Researcher: How does a small helical binder hold a surface where greasy side chains, which prefer burial, sit among charged ones that need water or a counter-charge? That is the problem at this site on a bacterial fluoroacetyl-CoA thioesterase.

The target sequence: MCRKKNHKEGATMPGKEDLRPGLKHTESVVVTKELTVPEISSAYTGLADMPTVFATAYLLGFVEWTCLEAVKPYLEPGERTVGTAIDMRHTAATPVGMRVTAEVELTAVNGRMLEFSFICRDAVEEIAKGTHGRAIIGLERFMAKVSQKG

The starting minibinder: QTLVERVQDPNYTYEQMMQDMEDFKKEMEALSEKLEKIAGGSEKAEEKYEFAKQNYEDIMVTGEYAKENPEYLELLKVAFVILVKHFYKFAASL

The predicted pose of the binder on its target:
């Protein structure tokens, strides 16, 4: 027996067995003019006259991105997550130039179904909170199924 | 003219904003020195100062776009006034 030292070489990468409730993640973004309500889409023509503050649509996208980053290390190659549900209260406006921080927590894991809670703050106050559902999917299989919509 | 009054002037320029921000930075630094001497162990006061400092830096970085875009300048005035008012409210609470 020549085992003199137990040193973990090539430590196990995180996997789905490590994806458990209590996982937390934080991201931040500075509100630019391009993240404001008038900038959501030219297809939504009435939005051009809206207040130039952080758009609820982009705040939702920011929350989605924060959750996606939280779980990305635990996914296999070829896997993604897709949003399945959102319940958000957006309760205060944030001007251009101000930072917004999202804190998310994985609160439930049921097979491929994930549930998060989130809180967002700007430099002054809490601006949003709620819950968000995501599903783990295989990208190739998912897109094949979309192609059969019909 | 107060800082808030100056910022709300329609003729307020990018150059004036950069000067006012530099002057405000000096006020923030003076408060930081005071906090080290008086409130040295207050985690809440240190967190509030750090948020103000981050807000200042974010406005400065975003302000690079305002140099050549008057619309951007008008939008940034809002964040700057909010920073100033909240900082003075914080300073007065000490």
């Amino acid at each position: 027996m020549c085992r003199k030292k137990n040193h973990k070489e090539g430590a196990t990468m995180p996997g789905k067995e490590d994806l458990r409730p209590g996982l937390k993640h934080t991201e931040s973004v500075v509100v630019t003019k391009e993240l404001t309500v008038p900038e959501i889409s030219s297809a939504y023509t009435g939005l051009a006259d809206m207040p130039t503050v952080f758009a609820t649509a982009y705040l939702l996208g920011f929350v989605e991105w924060t959750c996606l980053e939280a779980v990305k290390p635990y996914l296999e190659p070829g896997e993604r997550t897709v949003g399945t549900a959102i319940d958000m209260r957006h309760t205060a406006a944030t001007p251009v130039g101000m930072r917004v921080t999202a804190e998310v927590e994985l609160t439930a894991v049921n097979g491929r179904m994930l549930e998060f809670s989130f809180i967002c703050r700007d430099a002054v106050e809490e601006i949003a909170k709620g819950t968000h559902g995501r599903a783990i999917i295989g990208l190739e299989r998912f897109m094949a199924k979309v192609s059969q919509k019909g | 003219q107060t800082l808030v009054e100056r910022v709300q002037d329609p003729n307020y320029t990018y150059e004036q904003m950069m000067q006012d921000m530099e002057d405000f930075k000096k006020e923030m630094e003076a408060l930081s020195e005071k906090l080290e001497k008086i409130a040295g162990g207050s985690e809440k006061a240190e967190e509030k100062y750090e948020f103000a400092k981050q807000n200042y830096e974010d406005i400065m970085v975003t302000g690079e776009y305002a140099k050549e875009n008057p619309e951007y300048l008008e939008l940034l005035k809002v964040a700057f006034v909010i920073l100033v008012k909240h900082f003075y409210k914080f300073a007065a609470s000490l």

Modeller: All structures and binding outcomes here are computed predictions, not assay results. The target offers Val30, Gly97, Met98 and Arg99 on strands, and Lys33, Thr52, Pro95, Val96, Ala123 and Val124 on loops. The binder meets them with its third and fourth helices. Each step is compared with the baseline, the best design so far.

Researcher: Is swapping the binder's asparagine 55 to tyrosine a gain or a loss for binding?

Modeller: A predicted loss. Asn55, on helix 3, rests against the target's Ala123, whereas the tyrosine variant has no reliable placement. Its large, hydroxyl-tipped ring may fit poorly here, but there are no new contacts to confirm that.

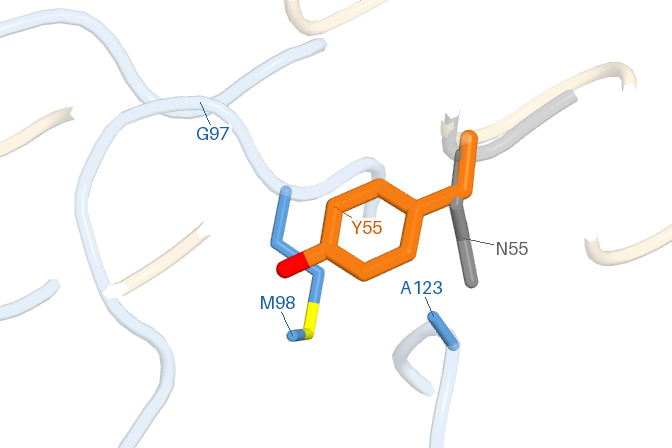
Asparagine 55 to tyrosine, with the old side chain gray, the new one orange, and target residues Gly97, Met98 and Ala123 blue. Throughout, dashed lines are the polar contacts of just the one model drawn; the description keeps to bonds found in a majority of the models.

Researcher: I only want swaps that improve binding. Do tyrosine 72 to alanine and leucine 75 to tyrosine qualify together?

Modeller: They don't; predicted binding falls sharply. On helix 4, Tyr72 hydrogen-bonds to the backbone of the target's Lys33, while Leu75 nestles among target Lys33, Thr52 and Val96. The variant's position is uncertain. Alanine cannot make that hydrogen bond and tyrosine may crowd leucine's space, so either could be responsible.

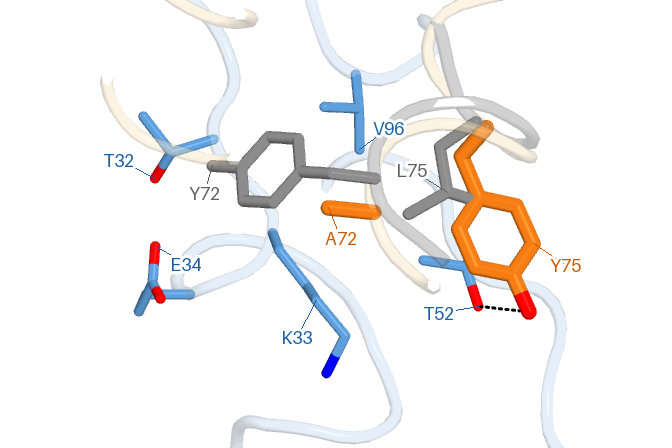
Tyrosine 72 to alanine and leucine 75 to tyrosine, near target Lys33, Thr52 and Val96.

Researcher: Is the binder improved by asparagine 69 to aspartate?

Modeller: It appears so in the prediction. Asn69, in a binder loop, has no lasting contact, but Asp69 forms a salt bridge with the target's Lys33. The two side chains are nearly the same size, so the added negative charge probably explains the gain. This becomes the baseline.

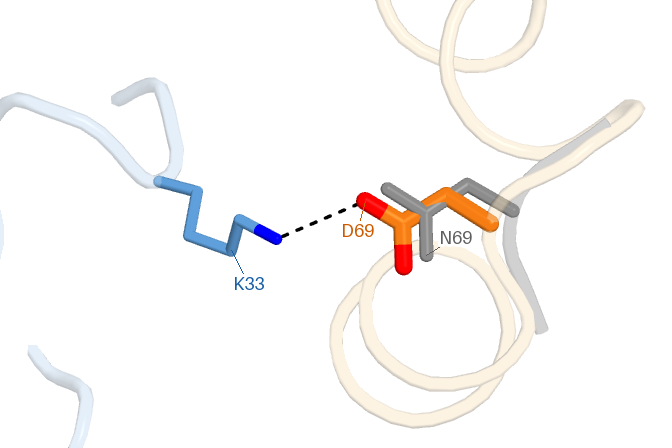
Asparagine 69 to aspartate, beside target Lys33.

Researcher: Do glutamate 71 to leucine and leucine 76 to phenylalanine make a gain or a loss?

Modeller: A large predicted loss. Both sit on helix 4. Leu71 still touches the target's Lys33 but cannot keep glutamate's salt bridge, and Phe76 loses leucine's contact with target Val96. The binder's Asp69 also loses its bridge, and its Tyr72 loses both the hydrogen bond and contact with Val96. These neighbouring interactions seem to depend on one another.

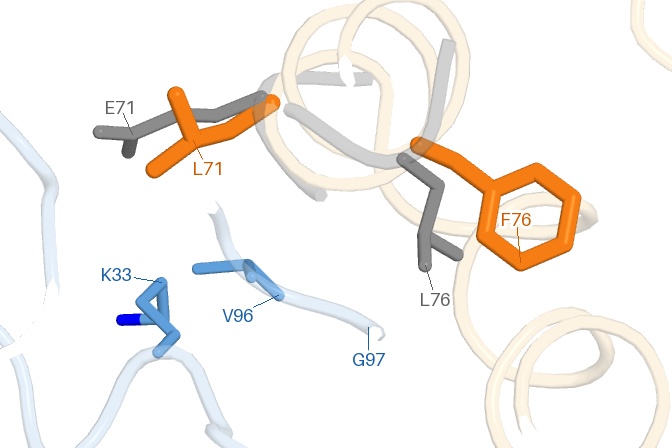
Glutamate 71 to leucine and leucine 76 to phenylalanine, with target Lys33, Val96 and Gly97.

Researcher: Does phenylalanine 51 to methionine, with isoleucine 59 to tyrosine, qualify as an improvement?

Modeller: It doesn't; modelled binding goes down. On helix 3, Met51 gives up phenylalanine's contact with target Ala123, while Tyr59 leans on target Gly97, which isoleucine only grazes. Contacts appear elsewhere, but the binder's Asp58 no longer packs against target Arg99, and its Ala79 shifts from target Gly97 to Pro95. New contacts need not add up to a better interface.

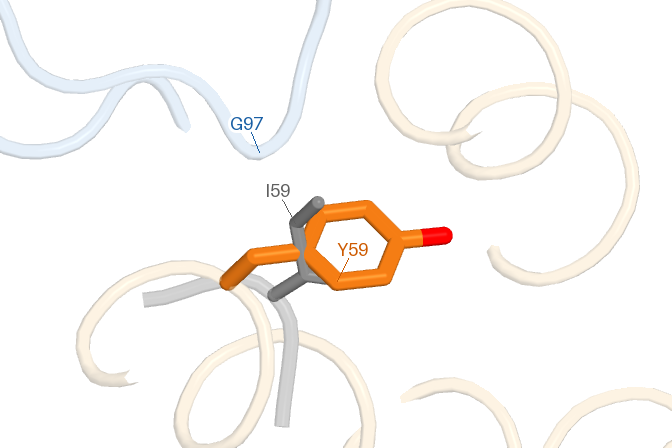
Isoleucine 59 to tyrosine, beside target Gly97.

Researcher: Is the binder improved by phenylalanine 51 to lysine, threonine 62 to arginine and aspartate 69 to asparagine?

Modeller: It appears not; predicted binding worsens greatly, and no dependable arrangement emerges. In the baseline, Phe51 meets target Ala123, Thr62 meets target Gly97, and Asp69 pairs with target Lys33. All three swaps make the binder more positive, which plausibly suits a site bearing lysine and arginine poorly.

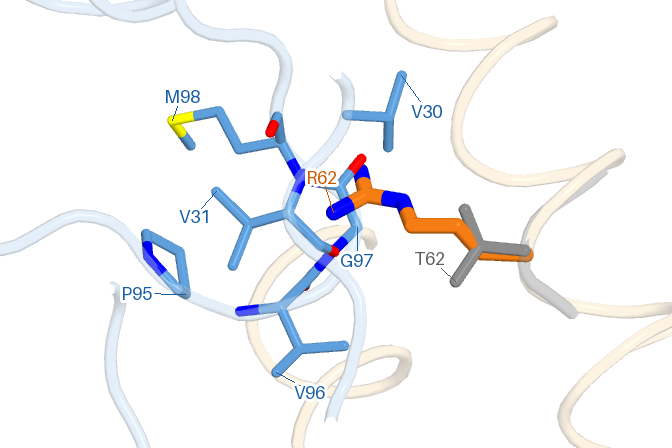
Threonine 62 to arginine, overlaid on the baseline's pose, near target Val30, Val96 and Gly97.

Researcher: Take phenylalanine 51 to lysine, leucine 75 to glutamate and isoleucine 82 to alanine. Gain or loss?

Modeller: A heavy loss, as computed, with no trustworthy docking. Charges replace the binder's hydrophobic contacts with target Ala123 and Val96, and alanine shortens the helix 4 side chain that reaches target Met98. Burying charge and removing packing could both be costly, though their effects cannot be separated here.

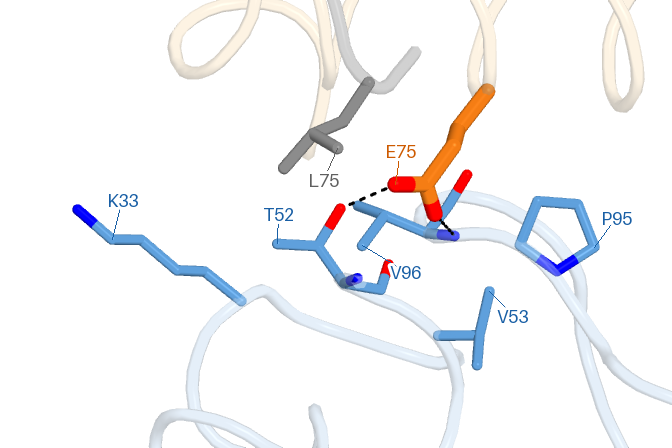
Leucine 75 to glutamate, among target Lys33, Thr52, Pro95 and Val96.

Researcher: Does aspartate 69 to valine, on its own, make the cut?

Modeller: It doesn't; expected binding drops steeply. Valine cannot pair with the target's Lys33 and finds no stable contact of its own. The binder's Ala79 also leaves target Gly97. This single swap supports the idea that the loop benefits from a negative charge.

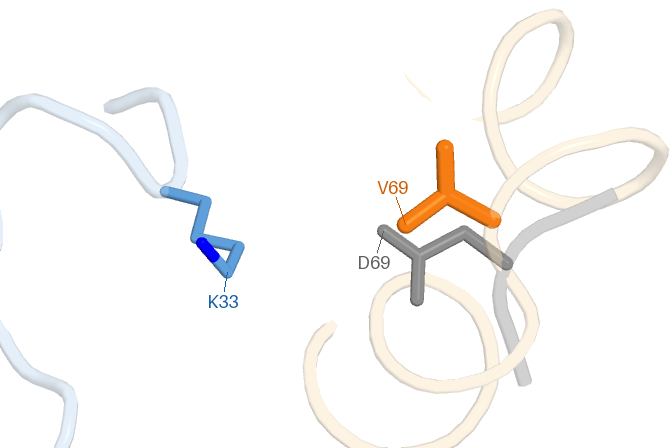
Aspartate 69 to valine, beside target Lys33.

Researcher: Is the binder improved by aspartate 58 to glutamate with leucine 75 to glycine?

Modeller: Apparently not; the prediction is far worse. Asp58, on helix 3, touches target Val30 and forms a salt bridge with target Arg99. The variant cannot be placed with confidence. Glutamate keeps the charge but adds length, while glycine removes the binder's Leu75 packing and may loosen helix 4.

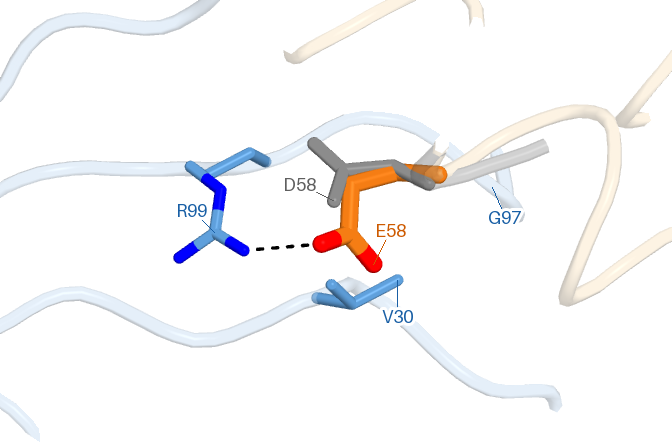
Aspartate 58 to glutamate, with target Val30, Gly97 and Arg99.

Researcher: In your view, is threonine 62 to leucine a gain or a loss?

Modeller: Seemingly neither; the prediction is a wash. This helix 3 position trades contact with target Gly97 for target Val30, while the binder's Asp58 loses packing against target Arg99. The changes may cancel, and the baseline keeps threonine.

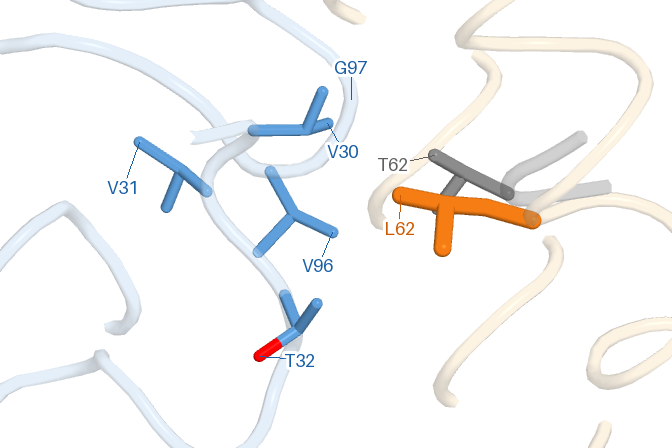
Threonine 62 to leucine, near target Val30, Val96 and Gly97.

Researcher: Do alanine 79 to lysine and isoleucine 82 to threonine earn a place?

Modeller: They don't; computed binding is much weaker. These helix 4 residues lie against the target's Gly97 and Met98 respectively, and the variant has no convincing bound position. A long, charged lysine may not fit where alanine does, and threonine offers methionine less hydrophobic surface.

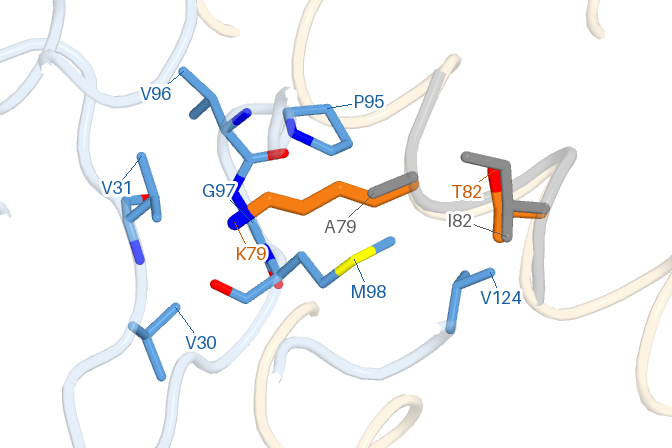
Alanine 79 to lysine and isoleucine 82 to threonine, overlaid on the baseline's pose, near target Pro95, Gly97 and Met98.

Researcher: Is the binder improved by asparagine 55 to leucine, aspartate 58 to histidine and tyrosine 72 to glutamine?

Modeller: It appears not; modelled binding suffers badly, and the new contacts are unresolved. The binder's Asn55 only brushes target Ala123, so the other swaps have more to lose. Histidine removes the negative partner of target Arg99, and glutamine removes the ring lying against target Lys33 and Val96.

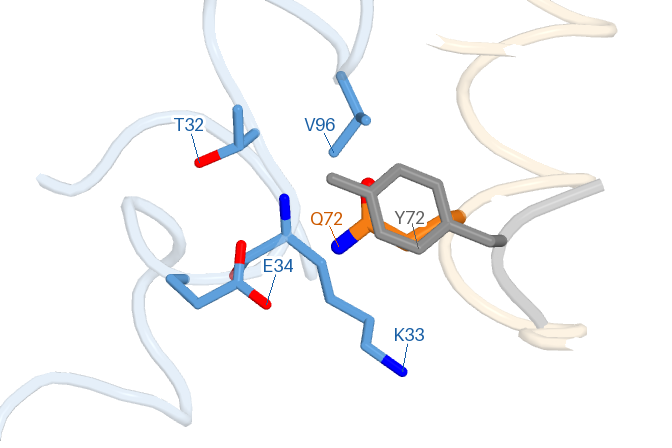
Tyrosine 72 to glutamine, overlaid on the baseline's pose, near target Lys33 and Val96.

Researcher: Is asparagine 55 to methionine, with aspartate 69 to glycine, a gain or a loss?

Modeller: A predicted loss. Met55 makes fuller contact with target Ala123 than asparagine does, but Gly69 forfeits the salt bridge to target Lys33. Any benefit from the packing seems too small to cover the change in the loop.

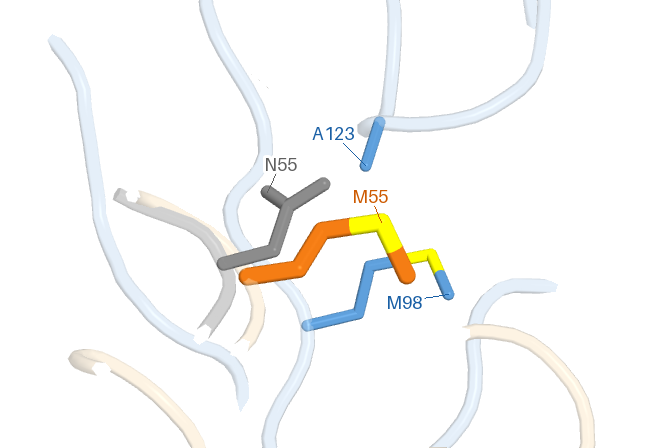
Asparagine 55 to methionine, beside target Met98 and Ala123.

Researcher: Do glycine 41 to leucine, asparagine 55 to phenylalanine and histidine 86 to valine qualify?

Modeller: They qualify; predicted binding goes up, and all three enter the baseline. Phe55 reaches both Met98 and Ala123 on the target. Binder loop position 41 makes no regular contact either way, and Val86, on helix 4, only skims target Val124, where histidine sits more snugly. The phenyl ring on a hydrophobic patch is a plausible cause, though not isolated. The earlier tyrosine differs by just a hydroxyl, but also sits in a different baseline.

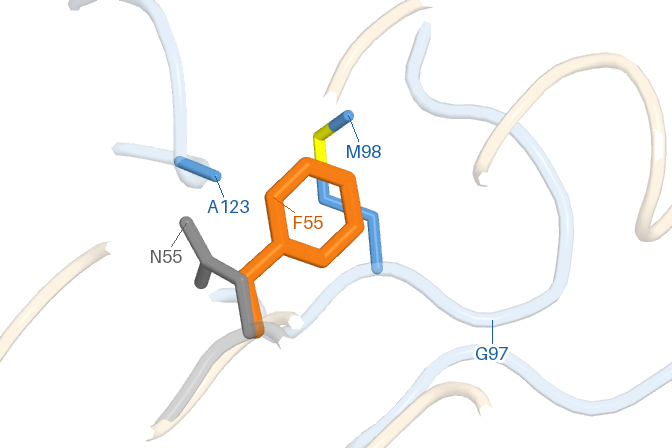
Asparagine 55 to phenylalanine, with target Gly97, Met98 and Ala123.

Researcher: Is the binder improved by phenylalanine 51 to asparagine and valine 86 to isoleucine?

Modeller: It appears so; computed binding improves, and both swaps carry forward. Asn51 loses phenylalanine's contact with target Ala123, and Ile86, like valine, hardly reaches target Val124. The contacts do not explain this gain.

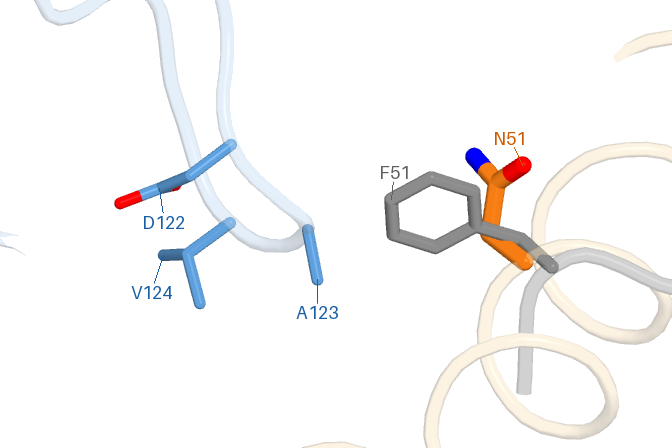
Phenylalanine 51 to asparagine, near target Asp122, Ala123 and Val124.

Researcher: Are aspartate 58 to glutamate and isoleucine 86 to methionine a gain or a loss?

Modeller: A large loss in the prediction. Yet Glu58 keeps aspartate's contacts with target Val30 and Arg99, salt bridge included, and Met86 merely exchanges a glancing touch on target Val124 for one on Ala123. The contacts leave the drop unexplained, and either swap could cause it.

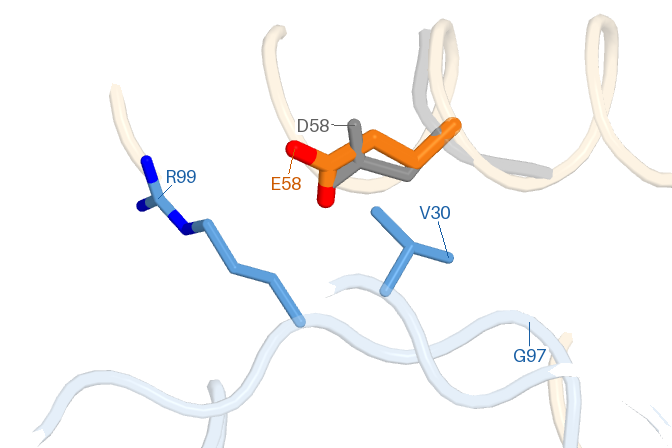
Aspartate 58 to glutamate, beside target Val30, Gly97 and Arg99.

Researcher: Which design comes out best overall?

Modeller: The one carrying Leu41, Asn51, Phe55, Asp69 and Ile86. It is predicted to bind far better than the start, with a confidently modelled interface.

Its sequence: QTLVERVQDPNYTYEQMMQDMEDFKKEMEALSEKLEKIAGLSEKAEEKYENAKQFYEDIMVTGEYAKEDPEYLELLKVAFVILVKIFYKFAASL

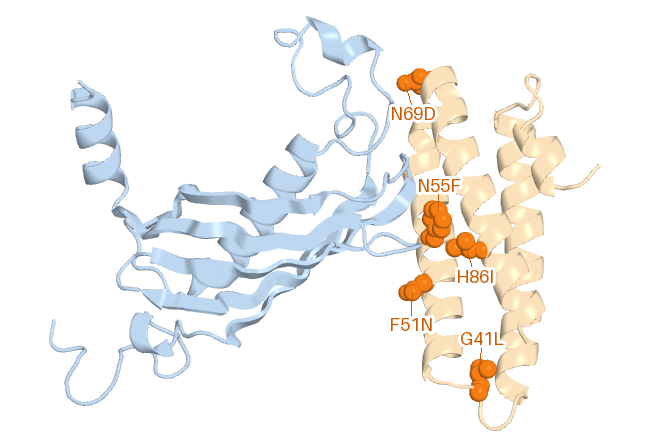
The whole final complex, with the target pale blue, the binder pale orange and side chains that differ from the start as orange spheres.

Researcher: What does this target want from a binder?

Modeller: The predictions favor a hydrophobic centre flanked by acidic side chains. Binder Asp58 pairs with target Arg99, and binder Asp69 and Glu71 pair with target Lys33, whose backbone hydrogen-bonds to binder Tyr72. Asp69 has the clearest support, because single swaps isolate it.

In between, the binder's Leu75, Leu76, Val78 and Ile82 cover the target's Pro95, Val96 and Met98, and binder Phe55 extends that cover to target Ala123. Binder position 62 accepts threonine or leucine, and position 51 need not touch the target.

The predictions disfavor designs that remove those acids, add positive charge at the interface, or make the helix 4 packing residues much smaller, bulkier or polar, though most of that evidence comes from combined swaps. They also favor keeping aspartate at binder position 58, since both variants containing glutamate there fare much worse.